Engineer: The binder covers a patch of aromatic rings and prolines bordered by acidic loops, on an SH3 domain-containing protein from Neoheterodontei.

The target sequence, possibly one domain of that protein, is: MFYEVPPPAKPVDNDLPEKYIYTVMSTHTYKGEDDDELSFDAHEVIYVIYYDDPDEQDPGWLMGVRKLDGQKGVFPENFTRKV

The starting minibinder, 94 residues long, is: SRLAILLLILAFLEAAMRAMKGIDTEGLEEIKVKYEARLWRSFRNKRKLIKEAKSEAEARRIAEDARKDAEEILEQFKKDLAEEKKESAKRRGQ

The predicted pose of the binder on its target:
Amino acid sequence: MFYEVPPPAKPVDNDLPEKYIYTVMSTHTYKGEDDDELSFDAHEVIYVIYYDDPDEQDPGWLMGVRKLDGQKGVFPENFTRKV
Amino acid sequence: SRLAILLLILAFLEAAMRAMKGIDTEGLEEIKVKYEARLWRSFRNKRKLIKEAKSEAEARRIAEDARKDAEEILEQFKKDLAEEKKESAKRRGQ
Repeated sequence: MFYEVPPPAKPVDNDLPEKYIYTVMSTHTYKGEDDDELSFDAHEVIYVIYYDDPDEQDPGWLMGVRKLDGQKGVFPENFTRKV
Repeated sequence: SRLAILLLILAFLEAAMRAMKGIDTEGLEEIKVKYEARLWRSFRNKRKLIKEAKSEAEARRIAEDARKDAEEILEQFKKDLAEEKKESAKRRGQ
């Protein structure tokens, strides 16, 4: 007789951030100007996430987390391409 | 209202964006990417100022500054593009 509970959930591969939506890759180096902006080199992976406060959403900007080091900030969407 | 003023500011930036998109960059897309982001940064900065504005008069002044910013960003885009087109044409020998 075999009756097993489902196995434990496996660890999430790549450690995606909370509120993850989709992934982009930068196409250009961007140097943030304000303290809430995310800087990155060209060809970096960035995980796009929901804003904590929807009233802070602005056209042309995304909120994201750099895969390399987990740093969070806003950045221009047109410096990136959805992958 | 603050919303009406924000929509006016957005209209200034969208007009500049439309003018920029109508200019053929001849493959010099990095310049367009840079200046499109500057337009969106200008809007973002003005939205933050409108959020903190203490009067309608202050909000209207912010909107006028946004109009000037949009015009200046568009003009700087045209200048930088013209310089890069000259340099590109010299390399092609045309």

How do they meet?

Analyst: Through the binder's second helix. Its Val33, Ala37 and Trp40 lie along a surface that includes the target's Phe79, Pro76 and Trp61, while its Arg41, Arg44 and Arg47 pair with the acidic loops. Every structure and outcome here is a computed prediction, not a laboratory measurement. Each mutant is compared with the reference, the best design so far.

Engineer: What happens with Val33 to Asn plus Trp40 to Met?

Analyst: That mutant ranks far lower. Val33 originally touches the target's His28, Asn78 and Phe79, and Trp40 lies against its Pro59 and Gly60. The mutant cannot be placed reliably on the target, and neither swap can be blamed alone.

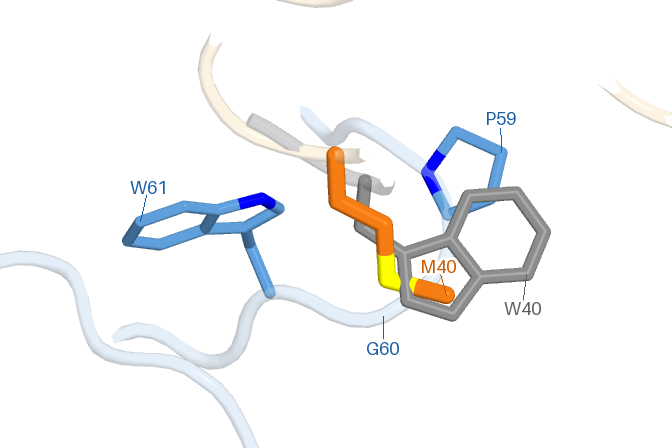
Trp40 to Met, with the old side chain gray, the new one orange, and target residues Pro59, Gly60 and Trp61 blue. Throughout, dashed lines are the polar contacts of just the one model drawn; a bond that most other predictions lack is treated as absent in the text.

Engineer: And Phe12 to Ala, in the first helix?

Analyst: It is predicted to improve binding and becomes the reference. Neither side chain keeps steady contact with the target, so the effect is probably indirect. The binder's Leu13 now reaches target Pro59, and its Trp40 gains packing against target Trp61 and Glu77. Removing a bulky ring may let the helices settle differently.

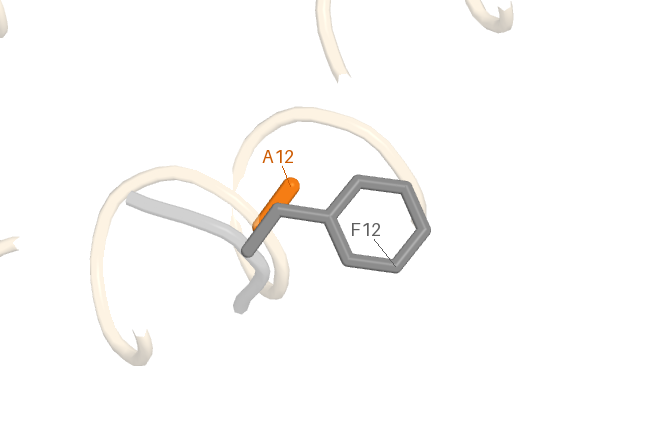
Phe12 to Ala, with no target residue near enough to draw.

Engineer: What about Arg41 to Tyr?

Analyst: Predicted affinity decreases sharply. Arginine forms salt bridges with the target's Glu33 and Glu37, hydrogen bonds to its Tyr30 and rests against its Trp61. With tyrosine, no dependable binding arrangement emerges, plausibly because a neutral ring cannot replace that charge pairing.

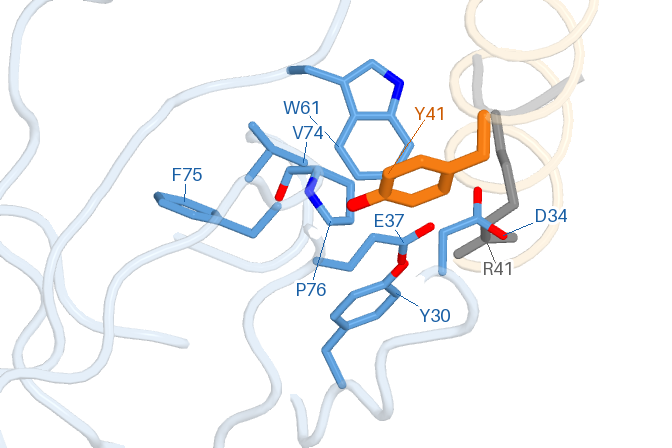
Arg41 to Tyr laid onto the earlier design's pose, with target residues including Tyr30, Glu37 and Trp61.

Engineer: How does Val33 to Leu fare?

Analyst: Predicted binding is stronger, so Leu33 joins Ala12 in the reference. Like valine, leucine touches the target's His28, Asn78 and Phe79 and makes a backbone hydrogen bond to that asparagine. Its longer hydrophobic side chain may fill the site more snugly. The contacts from Leu13 to target Pro59 and from Trp40 to target Glu77 disappear, suggesting that neither is essential.

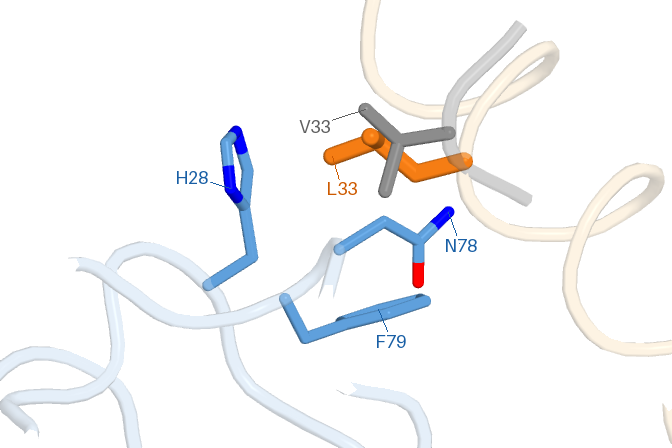
Val33 to Leu beside target His28, Asn78 and Phe79.

Engineer: What does Arg41 to His do?

Analyst: It is predicted to impair binding severely. Histidine hydrogen bonds to the target's Glu33 and Glu37 and still touches its Trp61, but the salt bridges and the bond to target Tyr30 are gone. Binder Trp40 also loses its backbone bond to Trp61. A shorter, mostly neutral side chain seems a poor substitute even when it reaches the same acids.

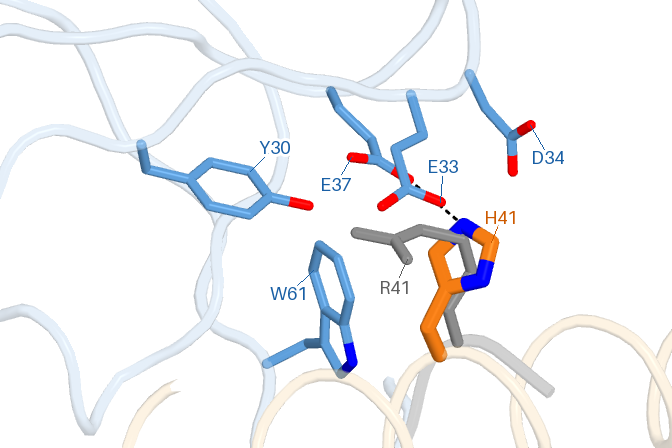
Arg41 to His among target Tyr30, Glu33, Asp34, Glu37 and Trp61.

Engineer: And Lys48 to Asn, farther along that helix?

Analyst: This mutant ranks lower. In the reference, Lys48 forms a salt bridge with target Asp36, whereas asparagine only grazes target Glu56. Losing both charge and reach is the likely cost.

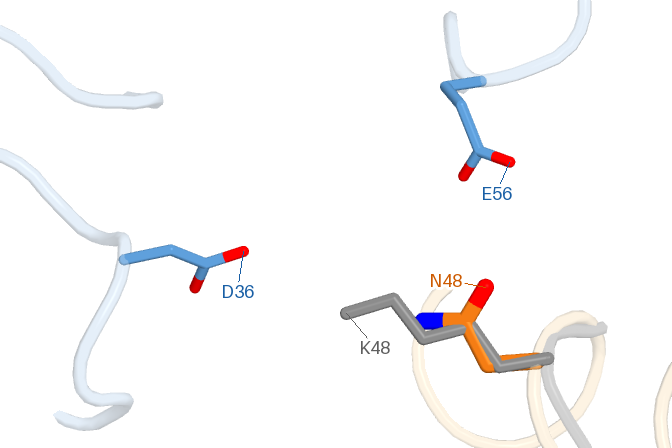
Lys48 to Asn with target Asp36 and Glu56.

Engineer: Suppose Leu33 to Ile comes with Phe43 to Asn?

Analyst: Predicted affinity is about the same, and the reference stays. Isoleucine keeps leucine's contacts, while Asn43 hardly reaches target Pro59, where phenylalanine rested. New packing appears elsewhere, including binder Leu6 against that proline. Both swaps may be tolerated, or their effects may cancel.

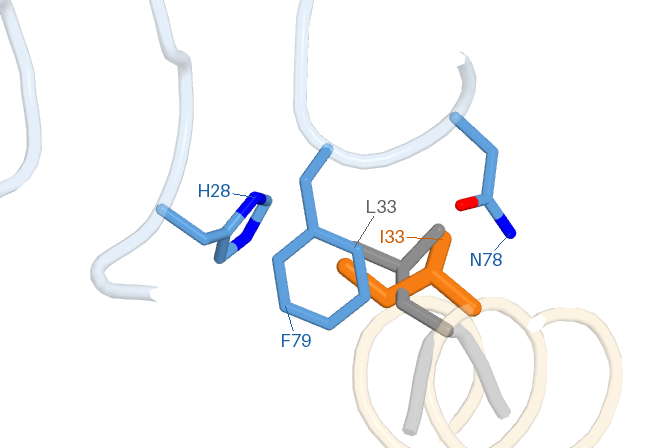
Leu33 to Ile beside target His28, Asn78 and Phe79.

Engineer: What about Phe43 to Val alone?

Analyst: It ranks about level and is not kept. Valine gives up the contact with target Pro59, while binder Trp40 reaches target Glu77 and binder Lys51 bonds to the backbone of target Asp55. The ring at position 43 appears dispensable.

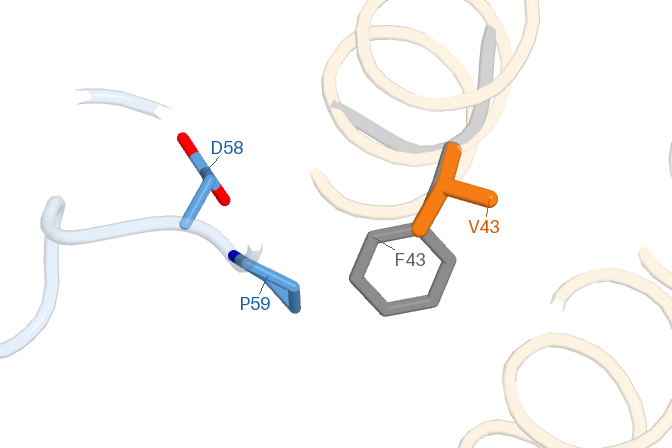
Phe43 to Val with target Asp58 and Pro59.

Engineer: How does Arg47 to Lys compare?

Analyst: Predicted binding is essentially unchanged, so arginine stays. Lysine preserves the salt bridge with target Asp58 and trades packing on that residue for hydrogen bonds to the target backbone at Asp55 and Gln57. Either positive side chain seems to suit this loop.

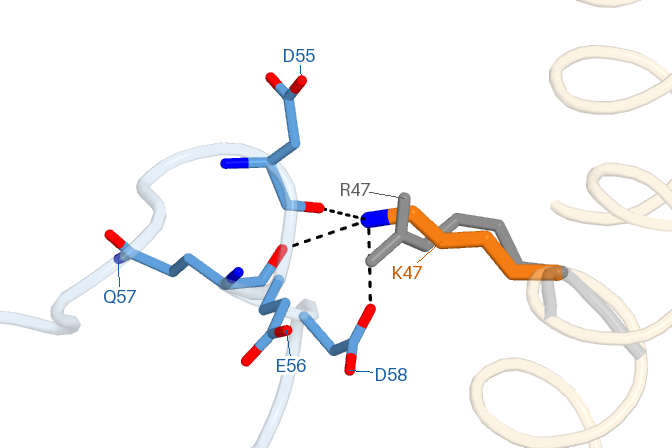
Arg47 to Lys alongside target Asp55, Glu56, Gln57 and Asp58.

Engineer: And Arg41 to Asn?

Analyst: Predicted binding is far weaker. Asparagine merely brushes target Trp61, with none of arginine's bonds to the target's Tyr30, Glu33 and Glu37. The binder shifts, losing the backbone bond from its Trp40 to Trp61 and the salt bridge from its Lys48 to target Asp36. Arg41 may therefore help position the whole helix.

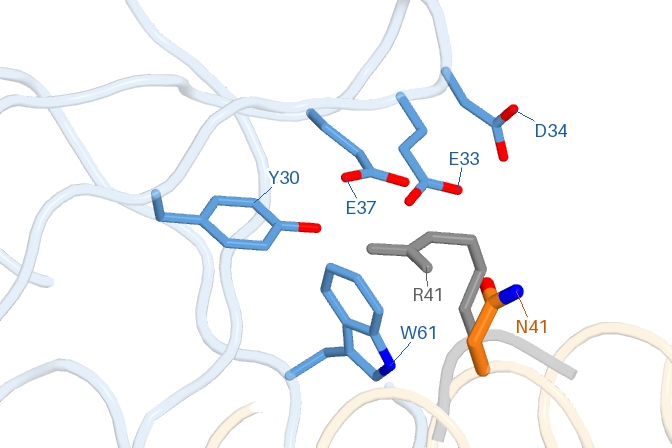
Arg41 to Asn with target Tyr30, Glu33, Asp34, Glu37 and Trp61.

Engineer: What does Trp40 to Met do by itself?

Analyst: Predicted affinity holds roughly steady, and the swap is not adopted. Methionine keeps the packing on target Gly60 and Trp61 and the backbone bond, exchanging target Pro59 for Pro76. This casts suspicion on Asn33 in the earlier pair, although the surrounding design has since changed.

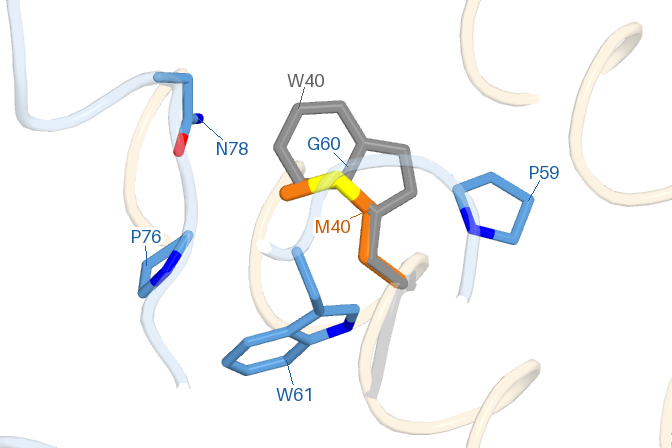
Trp40 to Met near target Pro59, Gly60, Trp61, Pro76 and Asn78.

Engineer: What comes of Arg44 to Lys?

Analyst: It ranks about even, leaving the reference in place. Lysine keeps the salt bridge to target Asp36 and the packing on target Asp58 and Trp61, but no longer pairs its charge with Asp58. Binder Lys48 loses its own bridge to Asp36, while binder Arg47 gains a bond to the backbone of target Gln57. The retained charge may be enough here.

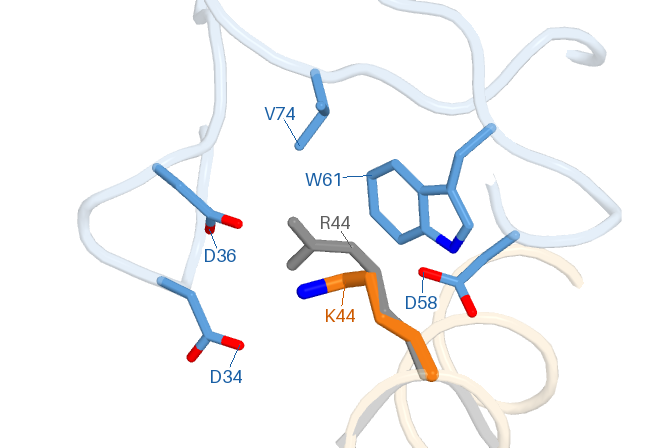
Arg44 to Lys with target residues including Asp36, Asp58 and Trp61.

Engineer: And Glu36 to His together with Arg47 to Tyr?

Analyst: The pair is predicted to diminish binding greatly. In the reference, Glu36 hydrogen bonds to target Asn78 and Arg47 pairs with target Asp58. The mutant has no trustworthy placement to compare. Removing a positive charge beside an acidic loop could hurt, but the swaps cannot be separated.

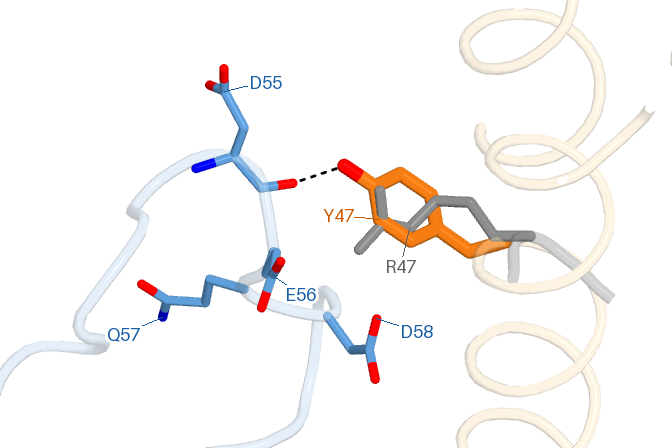
Arg47 to Tyr with target Asp55, Glu56, Gln57 and Asp58.

Engineer: How about Leu33 to Pro?

Analyst: Predicted affinity decreases steeply. Proline retains the backbone bond to target Asn78 and touches target Phe79, but loses leucine's packing on His28 and Asn78. New contacts elsewhere, including a hydrogen bond from binder Glu30 to target His28, do not compensate. Proline lacks the backbone hydrogen that helices rely on, so it may also strain this helix.

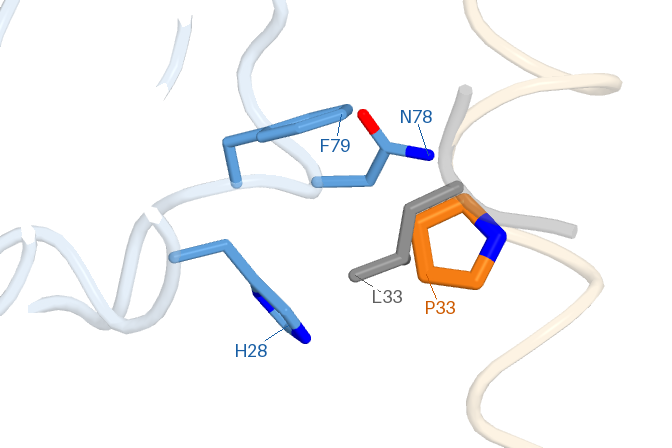
Leu33 to Pro beside target His28, Asn78 and Phe79.

Engineer: What happens with Arg41 to Phe?

Analyst: The mutant ranks far lower. Its position on the target is uncertain, and phenylalanine has no way to reproduce arginine's salt bridges or side-chain hydrogen bond. Taken with tyrosine, histidine and asparagine, it suggests that this site needs a long, positively charged side chain.

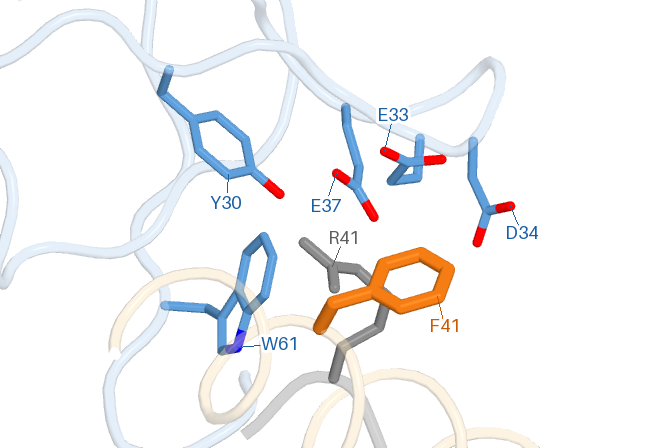
Arg41 to Phe with target Tyr30, Glu33, Asp34, Glu37 and Trp61.

Engineer: And Lys48 to His?

Analyst: Predicted binding is weaker. The salt bridge with target Asp36 gives way to glancing contact with target Glu56 and Asp58. As with asparagine, a shorter side chain without a dependable positive charge seems less suited to these acids.

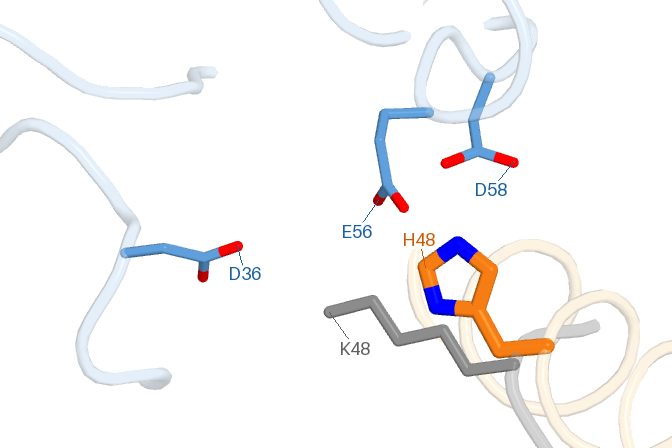
Lys48 to His near target Asp36, Glu56 and Asp58.

Engineer: What about Glu30 to Gln, early in the second helix?

Analyst: Predicted affinity hardly moves, so Glu30 remains. Both side chains lean on target His28, and their similar shape suggests that this contact does not need the charge.

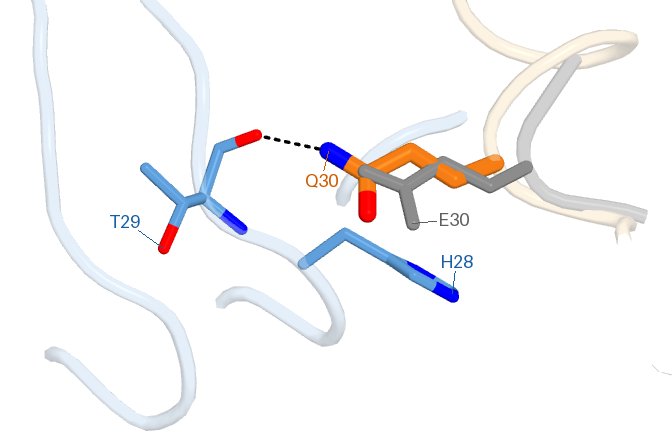
Glu30 to Gln beside target His28 and Thr29.

Engineer: How does Asn45 to Asp turn out?

Analyst: It is predicted to impair binding. Asparagine hydrogen bonds to target Asp34, whereas aspartate puts a negative charge beside that acid and probably repels it. Binder Arg44 also changes salt bridges, leaving target Asp58 and gaining target Asp34 and Glu37.

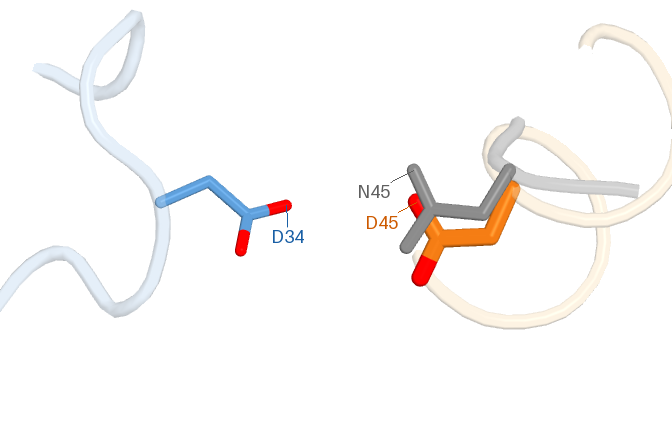
Asn45 to Asp beside target Asp34.

Engineer: And Ala37 to Leu combined with Trp40 to Phe?

Analyst: Together they are predicted to boost binding, and both enter the reference. Alanine touched only target Pro76 in the previous reference, while leucine also reaches the target's Tyr30, Trp61 and Phe79. Phe40 keeps tryptophan's packing on target Pro59, Gly60 and Trp61, along with the backbone bond. Binder Leu13 regains Pro59, and binder Glu30 hydrogen bonds to target His28. Filling an aromatic hollow is a plausible explanation, but neither swap appears alone, so the credit belongs to the pair.

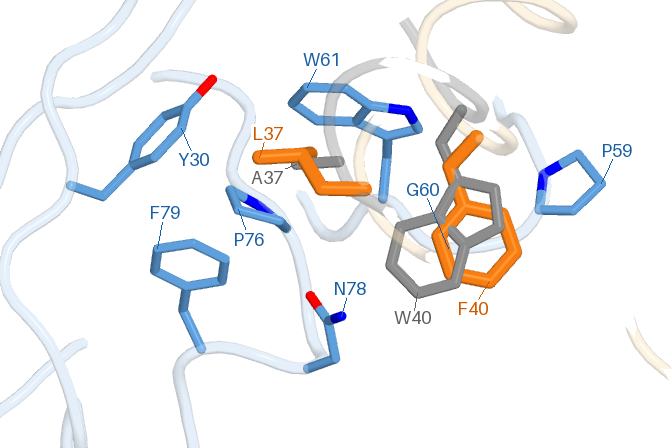
Ala37 to Leu and Trp40 to Phe with target residues including Tyr30, Pro59, Trp61, Pro76 and Phe79.

Engineer: Which design is best overall?

Analyst: The one carrying Phe12 to Ala, Val33 to Leu, Ala37 to Leu and Trp40 to Phe. It ranks far higher than the start, and its interface is predicted with confidence.

Its sequence is: SRLAILLLILAALEAAMRAMKGIDTEGLEEIKLKYELRLFRSFRNKRKLIKEAKSEAEARRIAEDARKDAEEILEQFKKDLAEEKKESAKRRGQ

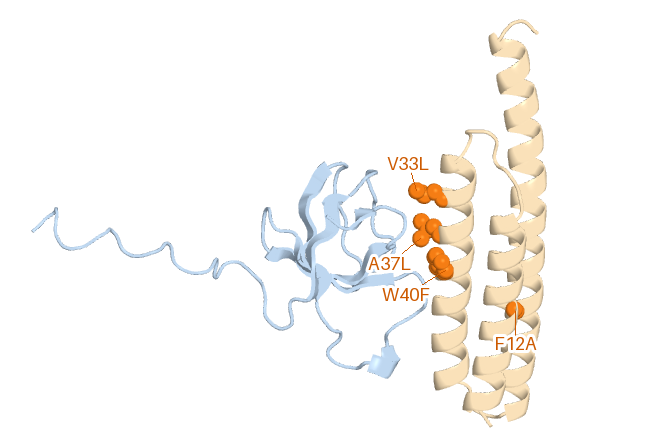
The whole final complex, with the target pale blue, the binder pale orange, and side chains that differ from the start as orange spheres.

Engineer: So what does this target want from a binder?

Analyst: The predictions favor a helix with a hydrophobic stretch followed by a positive one. On the binder, that means leucine at 33 against target His28 and Phe79, and the pairing of Leu37 with Phe40 around target Trp61. Arg41 looks the least replaceable, linking the target's Tyr30, Glu33, Glu37 and Trp61. Binder positions 44 and 47 each accept arginine or lysine against the acidic loops. Lys48 and Asn45 are preferred to the alternatives tried, although their contacts are not evident in the final complex. Positions 30 and 43 look more forgiving, and alanine is favored over phenylalanine at 12, probably indirectly.

The predictions argue against proline at binder position 33, neutral or mostly neutral replacements at 41 and 48, and a negative charge at 45 facing the target's Asp34.